Scientist: The target is glutathione S-transferase kappa from Hypocreales: MPSARIDVYLDFASSFSYIAFADLEANREKLAANGVTIEYHPIFLGGINDASGNKPPWSLPAKAAYLSYDTPRALRRVGLSHLQTPDDLMAFGMTVQPLRAIHYIRAHYPKPVFLAAFHFLIDRFWTAPNRKIGDADVLRQVLLEATETVSGGPKLFTTAQVDEIMDGRAAFKDSLKKETDEALAKGAFGAPWIWATNAKGQEEPFFGSDRFNHVYAFLEIPFQDIAVLAPSKL

The binder starts as this nanobody, numbered sequentially: EVQLVESGGGLVQPGGSLRLSCAASGFILWDYWMSWVRQAPGKGLEWIGRIIPLGYTKYNPSLKSLVTISRDNSKNTLYLQMNSLRAEDTATYYCARLKPFSDEPEYWGQGTTVTVSS

Modelled complex:
């Protein structure tokens, strides 16, 4: 029986959200075996930044320079070295269209379909040639292309289902706002924002895709942390 | 095609209230960063405020108590409510669609003129 949970607030416009998603999905079964469930909350990062007064890290030149080293490390660790930043990330970051669509999918489809659709959309956002899923026409086409894995397999949706998703996403404006506001109320200033609840009912926040050793320690589950090994002798 | 059409301007007495409308077409207004800007005769552009996706707002601090930006998603229309109007509020009022994450306009309306006169 699960007694602990990880709530992840994330947006398609965040490559670190993709890293966190990939890391957690690689560990989903082991986390479940330790009584930990994962819930993903798609939110609008633009709204988080606006309300918190935070700015994207690349808007400060020194942070942008550092990210040129740090982002490739983070991507390589989870097998995402192929990701590329869209040429106009600001225009791409207008993600309310796919965010409402994924809220519709979460409400009307089984969880595996929601997870596969989320994965496919964020992958196409960050894989060259980058897809501008904030544009409704592009979003529709990417949903028609969506498969069970990002590399292929059976289609996730029929044409009729894609049309239902596109028509139905307007009804999820309040759902998207509610979860974006929830993240802000929990202290979010960026994405991914992680809200962990341990088996004792204690709650703590974690920011980014590089805090999972701290998350797992807080959840009091078995994990292997970073250690330096002695050199081997031949 | 992106279009923005302001309306609701006219002559109003000091102390009065007025609501301006901006009808948007060619895009879903709720999904974009939208702003109100005004230009008094012989003066430069003055930013009034803006609204972003999900309805978060920010205002020019000097106007904050006098104005409210809202929208009606069913009509794809942006509004500017103005209260306690004074002669210095006489201006042409524009709505604009902004570039993402920016205060820089990319599309402008034609403007609507408000005259505050006793």
């Amino acid at each position: 029986m699960p007694s602990a949970r990880i709530d992840v607030y994330l947006d398609f416009a965040s490559s670190f959200s993709y890293i966190a998603f990939a890391d957690l999905e690689a560990n989903r079964e082991k986390l479940a075996a330790n009584g930990v469930t994962i819930e993903y909350h798609p939110i609008f990062l633009g709204g988080i930044n606006d309300a918190s007064g935070n700015k994207p890290p690349w808007s400060l030149p020194a942070k942008a320079a550092y990210l040129s080293y740090d982002t490739p490390r983070a991507l390589r660790r989870v097998g995402l070295s192929h990701l590329q930043t869209p040429d106009d990330l600001m225009a791409f970051g207008m993600t309310v269209q796919p965010l409402r669509a994924i809220h519709y999918i979460r409400a009307h489809y089984p969880k595996p379909v929601f997870l596969a659709a989320f994965h496919f959309l964020i992958d196409r956002f960050w894989t060259a040639p980058n897809r501008k899923i904030g544009d409704a026409d592009v979003l529709r086409q990417v949903l028609l292309e969506a498969t069970e894995t990002v590399s292929g397999g059976p289609k996730l949706f029929t044409t009729a289902q894609v049309d239902e998703i596109m028509d139905g996403r307007a009804a999820f404006k309040d759902s998207l706002k509610k979860e974006t506001d929830e993240a802000l109320a929990k202290g979010a200033f960026g994405a991914p924002w992680i809200w962990a609840t341990n088996a004792k009912g204690q709650e703590e926040p974690f920011f980014g895709s590089d805090r999972f050793n701290h998350v797992y320690a807080f959840l009091e589950i078995p994990f292997q942390d970073i250690a330096v090994l002695a050199p081997s002798k031949l | 095609e992106v279009q923005l059409v302001e309306s609701g301007g006219g002559l109003v007495q000091p102390g009065g209230s007025l609501r301006l409308s901006c009808a948007a077409s060619g895009f879903i207004l709720w999904d974009y960063w939208m702003s109100w800007v005004r230009q008094a005769p012989g003066k430069g552009l003055e930013w009034i405020g803006r609204i972003i996706p999900l309805g978060y707002t920010k205002y020019n601090p000097s106007l904050k108590s006098l104005v409210t930006i809202s929208r009606d998603n069913s009509k794809n229309t942006l509004y500017l409510q103005m209260n306690s109007l004074r002669a210095e509020d006489t201006a042409t009022y524009y709505c604009a669609r902004l570039k993402p994450f920016s205060d820089e306009p990319e599309y402008w309306g034609q403007g609507t003129t408000v005259t505050v006169s006793s």

Colleague: Every structure here, and every gain, loss or lack of effect, is computed rather than measured.

Scientist: What happens with Pro100→Ile and Phe101→Gly, in the binder's CDR3?

Colleague: The modelled interface deteriorates. Pro100 rests on the target's Met90, Ala91 and Met94, and Phe101 on its Gly46, Met90 and Gly93. The mutant cannot be placed reliably, so its contacts are unknown, and neither change can be blamed alone.

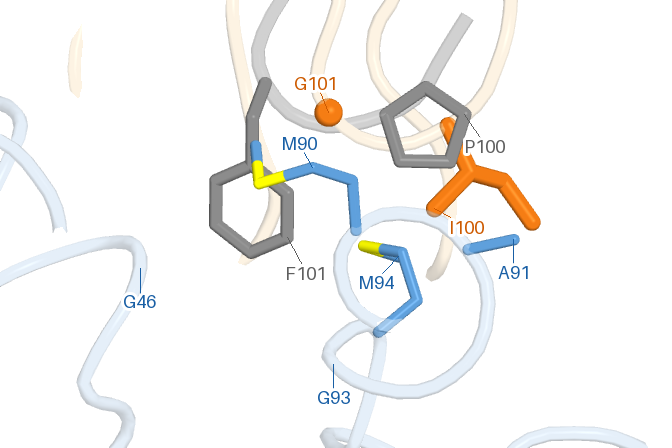
Pro100→Ile and Phe101→Gly near target Met90 and Met94, with old side chains gray, new ones orange and target residues blue. Only one of the repeated predictions is pictured each time, with dashes for its possible hydrogen bonds; the discussion ignores those that don't recur across predictions.

Scientist: And Trp30→Ile in CDR1 with Arg50→Asn in CDR2?

Colleague: This pair also makes the modelled interface deteriorate. Trp30 lies against target Arg100 and Lys173, while Arg50 forms a salt bridge with target Asp50. No dependable pose emerges. Losing that charge pair may matter, but the changes are not separated.

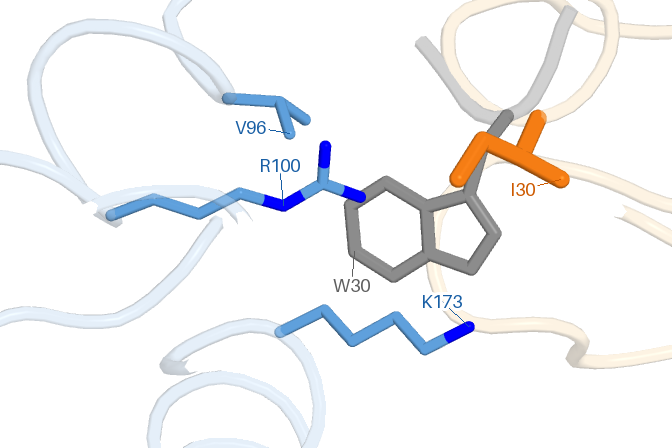
Trp30→Ile near target Arg100 and Lys173.

Scientist: What about Asp31→Ile in CDR1?

Colleague: The modelled interface deteriorates. Asp31 touches the target's Val96, hydrogen-bonds to its Gln97 and pairs with its Arg100. The mutant's placement is uncertain, but a hydrocarbon side chain can supply neither polar interaction, which probably explains the loss.

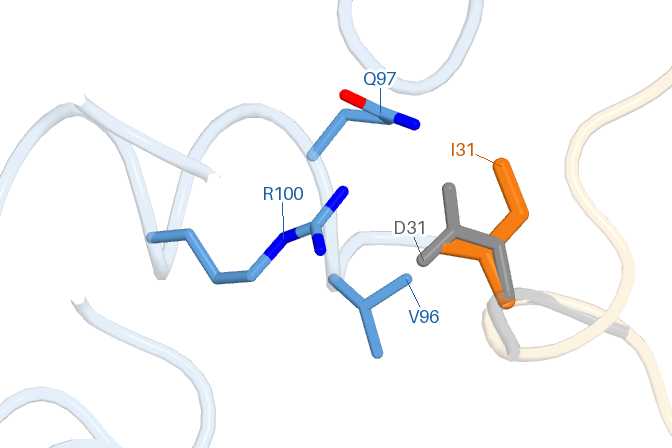
Asp31→Ile laid onto the earlier pose, beside target Gln97 and Arg100.

Scientist: How does Leu54→His in CDR2 fare?

Colleague: It causes the modelled interface to deteriorate. Leu54 sits against target Phe44, Leu176 and Thr180. Histidine yields no trustworthy pose, perhaps because its polar ring suits this largely hydrophobic patch poorly.

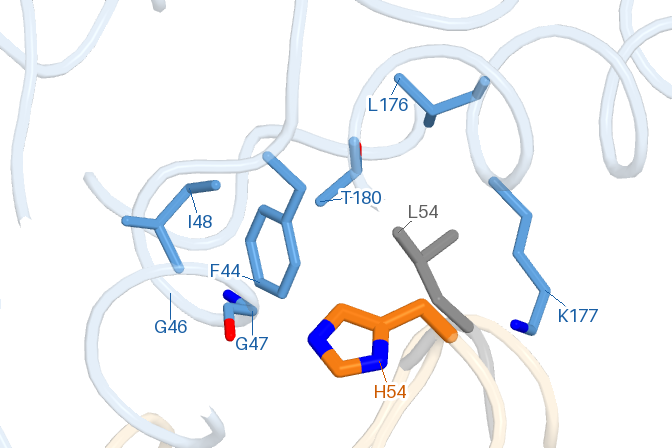
Leu54→His laid onto the earlier pose, beside target Phe44, Leu176 and Thr180.

Scientist: And Tyr56→Arg, in the same loop?

Colleague: Again the modelled interface deteriorates. Tyr56 leans on the target's Gly47 and Leu184 and hydrogen-bonds to its Asp181. Arginine could in principle pair with that aspartate, but the mutant has no settled placement, suggesting that the ring's packing matters.

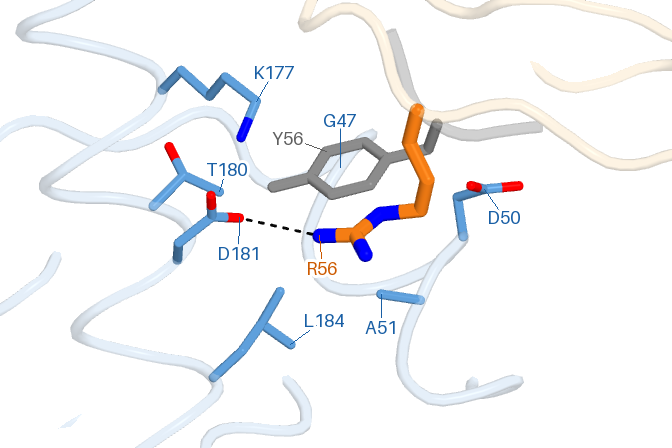
Tyr56→Arg near target Gly47, Asp181 and Leu184.

Scientist: What of Asp31→Thr with Lys58→Tyr in CDR2?

Colleague: Together they make the modelled interface deteriorate. They remove the charges behind the salt bridges from Asp31 to target Arg100 and from Lys58 to target Asp50. Either loss could contribute, and the new contacts cannot be read. The starting sequence remains the working design.

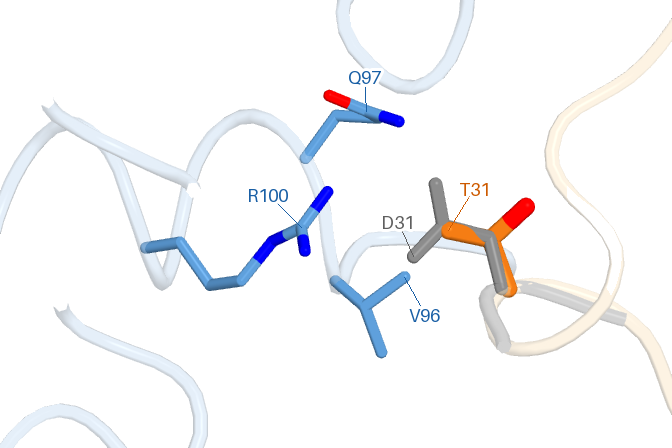
Asp31→Thr laid onto the earlier pose, beside target Gln97 and Arg100.

Scientist: What does Trp30→Asp do?

Colleague: The modelled interface improves greatly. Where tryptophan simply lies against target Arg100 and Lys173, aspartate forms salt bridges with both. Matching their positive charge apparently outweighs the lost bulk, even though binder Leu54 loses contact with target Thr180. This mutant becomes the working design.

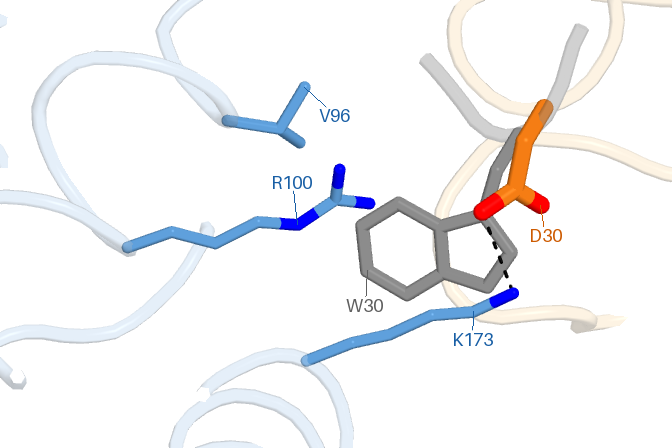
Trp30→Asp near target Arg100 and Lys173.

Scientist: From there, what about Arg50→Ser?

Colleague: The modelled interface deteriorates sharply. Short, neutral serine cannot reproduce arginine's salt bridge to target Asp50, and the binder has no reliable pose. Because this change comes alone, it points more directly to the value of that pairing.

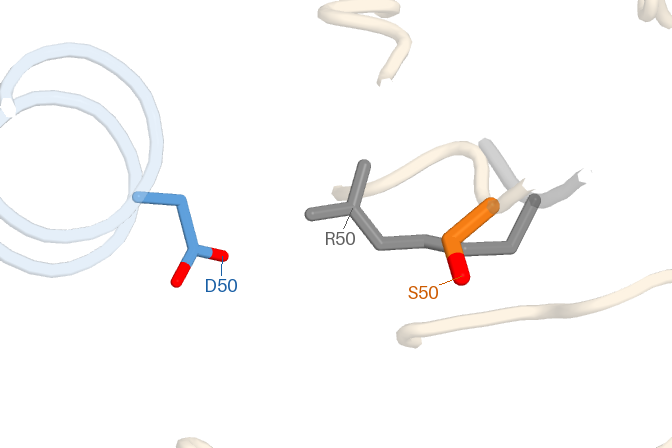
Arg50→Ser near target Asp50.

Scientist: And Pro53→Asp in CDR2?

Colleague: There is a large deterioration in the modelled interface. Proline contacts target Phe44, while aspartate reaches both Phe44 and Val96. Binder Leu54 and Tyr56 pick up target Thr180, and Phe101 picks up Phe44, but binder Tyr32 loses target Met94 and Trp33 loses Phe44. These exchanges do not clearly explain the result. A charge beside hydrophobic residues, or the loss of proline's rigidity, may be costly.

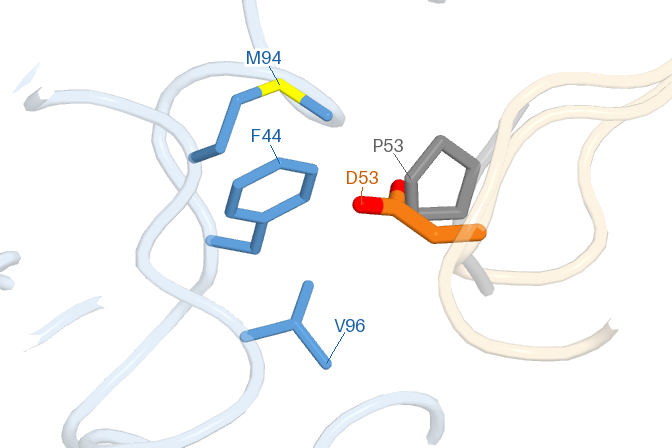
Pro53→Asp near target Phe44 and Val96.

Scientist: What about Pro53→Trp?

Colleague: The modelled interface deteriorates severely here too. Proline's fit against target Phe44 gives way to an unresolved pose. Hydrophobicity alone seems insufficient, and both replacements are consistent with a need for proline's compact, constrained ring.

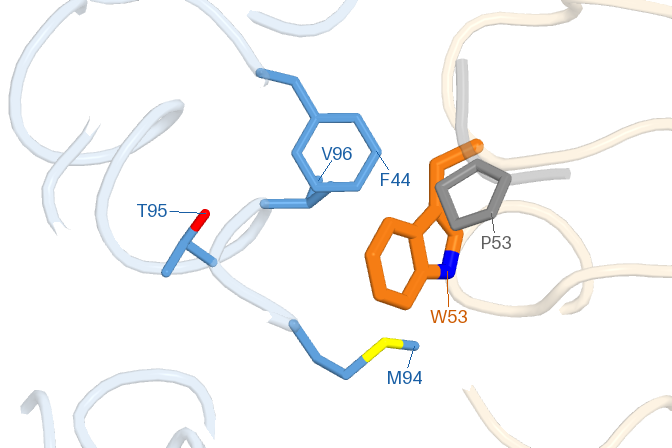
Pro53→Trp near target Phe44, Met94 and Val96.

Scientist: How does Leu54→Asn turn out?

Colleague: It makes the modelled interface deteriorate steeply. In the working design, leucine meets target Phe44, Leu176 and Lys177. Asparagine is similar in size but gives no credible placement, so its polarity is the likely problem.

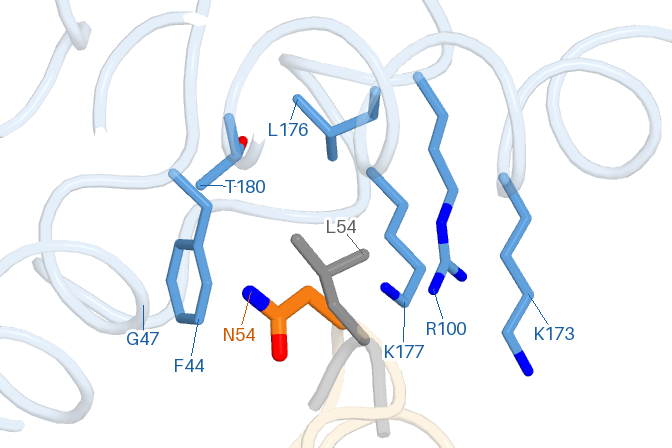
Leu54→Asn near target Phe44, Leu176 and Lys177.

Scientist: And Asp31→Phe with Tyr32→Lys, both in CDR1?

Colleague: The modelled interface deteriorates greatly. Phenylalanine cannot keep Asp31's polar links to target Gln97 and Arg100, and lysine replaces a ring resting on target Met94. The mutant's contacts are indeterminate. The result fits the earlier losses at position 31, although either change could contribute.

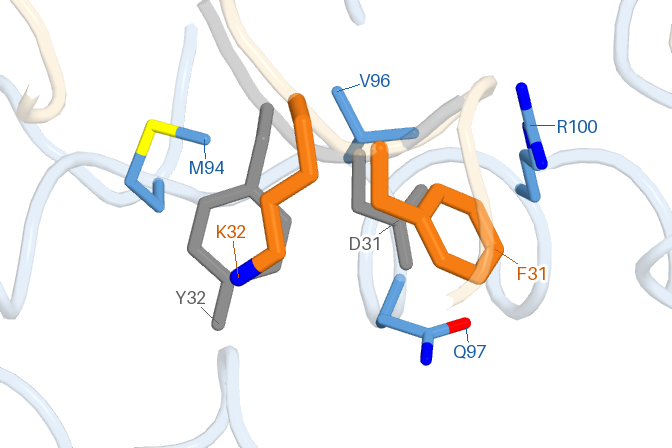
Asp31→Phe and Tyr32→Lys near target Met94, Gln97 and Arg100.

Scientist: What happens with Tyr32→Leu plus Ile52→Asn in CDR2?

Colleague: The modelled interface deteriorates. Leucine only grazes target Met94, where tyrosine packs, and asparagine hydrogen-bonds to target Asp50, which isoleucine just lies against. Binder Leu54 trades target Lys177 for Thr180, and Tyr56 adds packing with target Ala51 and Asp181. A new hydrogen bond is thus no guarantee of a gain, and the contacts do not identify the cause.

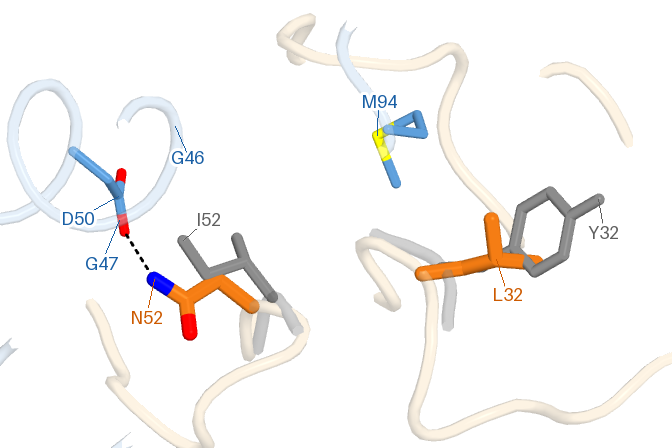
Tyr32→Leu and Ile52→Asn near target Asp50 and Met94.

Scientist: And Trp33→Tyr in CDR1 with Phe101→Gly?

Colleague: With these, the modelled interface improves. Tyr33 keeps tryptophan's contact with target Met94 but not Phe44. Gly101 only brushes target Met90, whereas phenylalanine covers Met90 and Gly93. Binder Pro53, Tyr56 and Pro100 gain target Met94, Thr180 and Met90 respectively, while Tyr32 loses Met94. Smaller residues may let their neighbours settle closer, though neither change earns the credit alone. Both enter the working design.

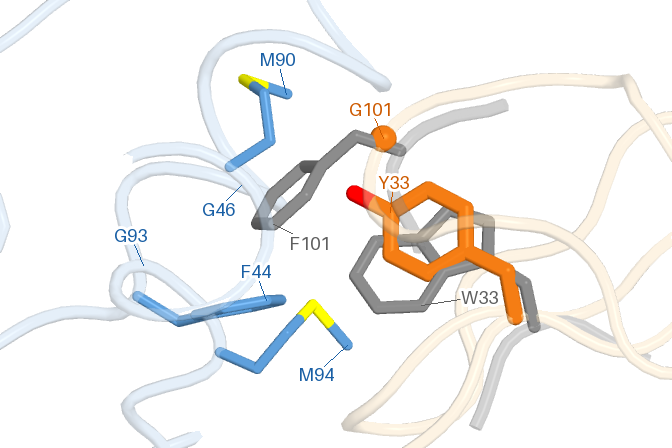
Trp33→Tyr and Phe101→Gly near target Phe44, Met90 and Met94.

Scientist: What does Leu54→Tyr do?

Colleague: The modelled interface deteriorates heavily. Leucine now nestles among target Phe44, Val96, Leu176 and Lys177, whereas the mutant cannot be positioned with confidence. Tyrosine's longer, hydroxyl-tipped side chain probably fits that space poorly.

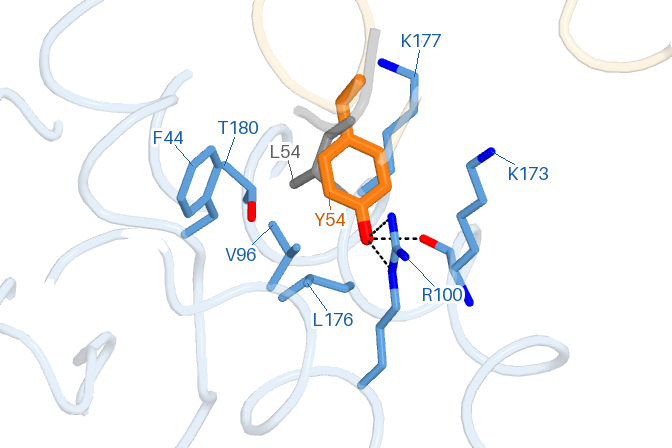
Leu54→Tyr near target Phe44, Val96, Leu176 and Lys177.

Scientist: How about Ile52→Gly?

Colleague: The modelled interface improves. Isoleucine presses against target Asp50, which glycine hardly reaches. Binder Asp30 gains a backbone hydrogen bond to target Arg100 and packing with Lys173, and Tyr33 gains target Phe44. Meanwhile, binder Asp31 loses packing with target Val96 and Gln97, and Pro53 with Met94. Removing hydrophobic bulk beside a carboxylate may let the loops seat better. The working design takes on Gly52.

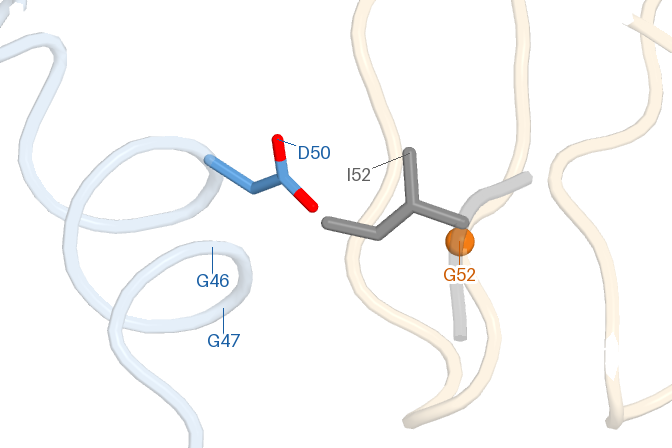
Ile52→Gly near target Gly47 and Asp50.

Scientist: And Gly101→Ile?

Colleague: That makes the modelled interface deteriorate. Glycine skims target Met90, Ala91 and Met94, while isoleucine packs against Met90, and binder Pro100 gains Ala91. The added packing does not explain the loss. Perhaps the loop accommodates a branched residue poorly. Gly101 stays.

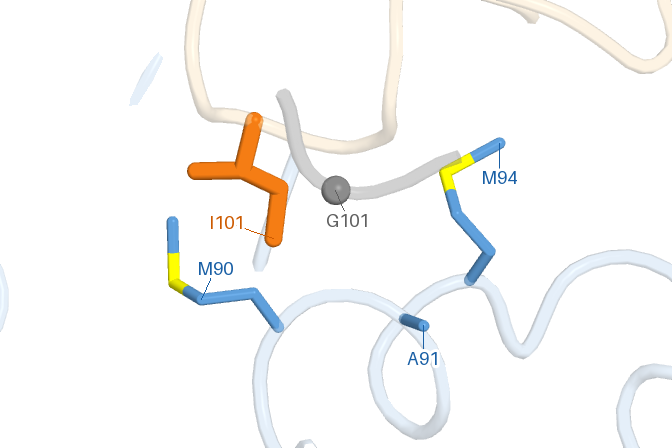
Gly101→Ile near target Met90, Ala91 and Met94.

Scientist: Which design comes out best overall?

Colleague: The one carrying Trp30→Asp, Trp33→Tyr, Ile52→Gly and Phe101→Gly. Its modelled interface is greatly improved over the start and is predicted with confidence. Its sequence is: EVQLVESGGGLVQPGGSLRLSCAASGFILDDYYMSWVRQAPGKGLEWIGRIGPLGYTKYNPSLKSLVTISRDNSKNTLYLQMNSLRAEDTATYYCARLKPGSDEPEYWGQGTTVTVSS

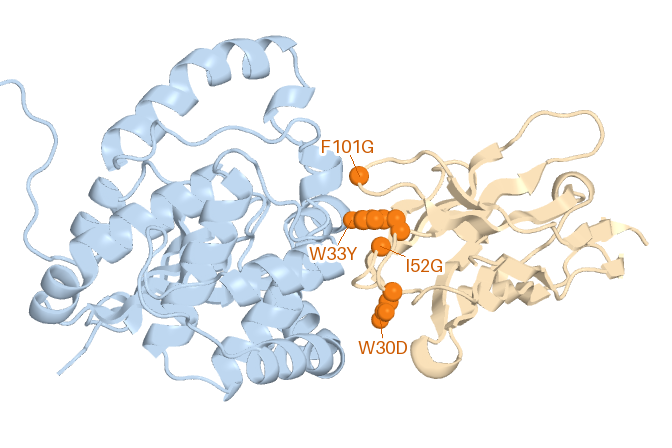
The final complex, with the target pale blue, the binder pale orange and side chains that differ from the start as orange spheres.

Scientist: So what does this target want from a binder?

Colleague: The predictions favor matched charges around a closely fitted hydrophobic patch. On the binder, that means aspartates at 30 and 31 facing the target's Arg100, Lys173 and Gln97, and arginine at 50 facing its Asp50. Compact Pro53 and aliphatic Leu54 cover the patch around target Phe44. Tyrosines at 33 and 56 combine packing with hydrogen bonds to target Asp50 and Asp181 respectively, and Pro100 rests on target Met94, although positions 33 and 100 are never changed alone.

The predictions also prefer glycine to isoleucine at binder positions 52 and 101. They argue against removing the charges at 31 and 50, placing polar or oversized side chains at 53 and 54, and exchanging the ring at 56 for arginine.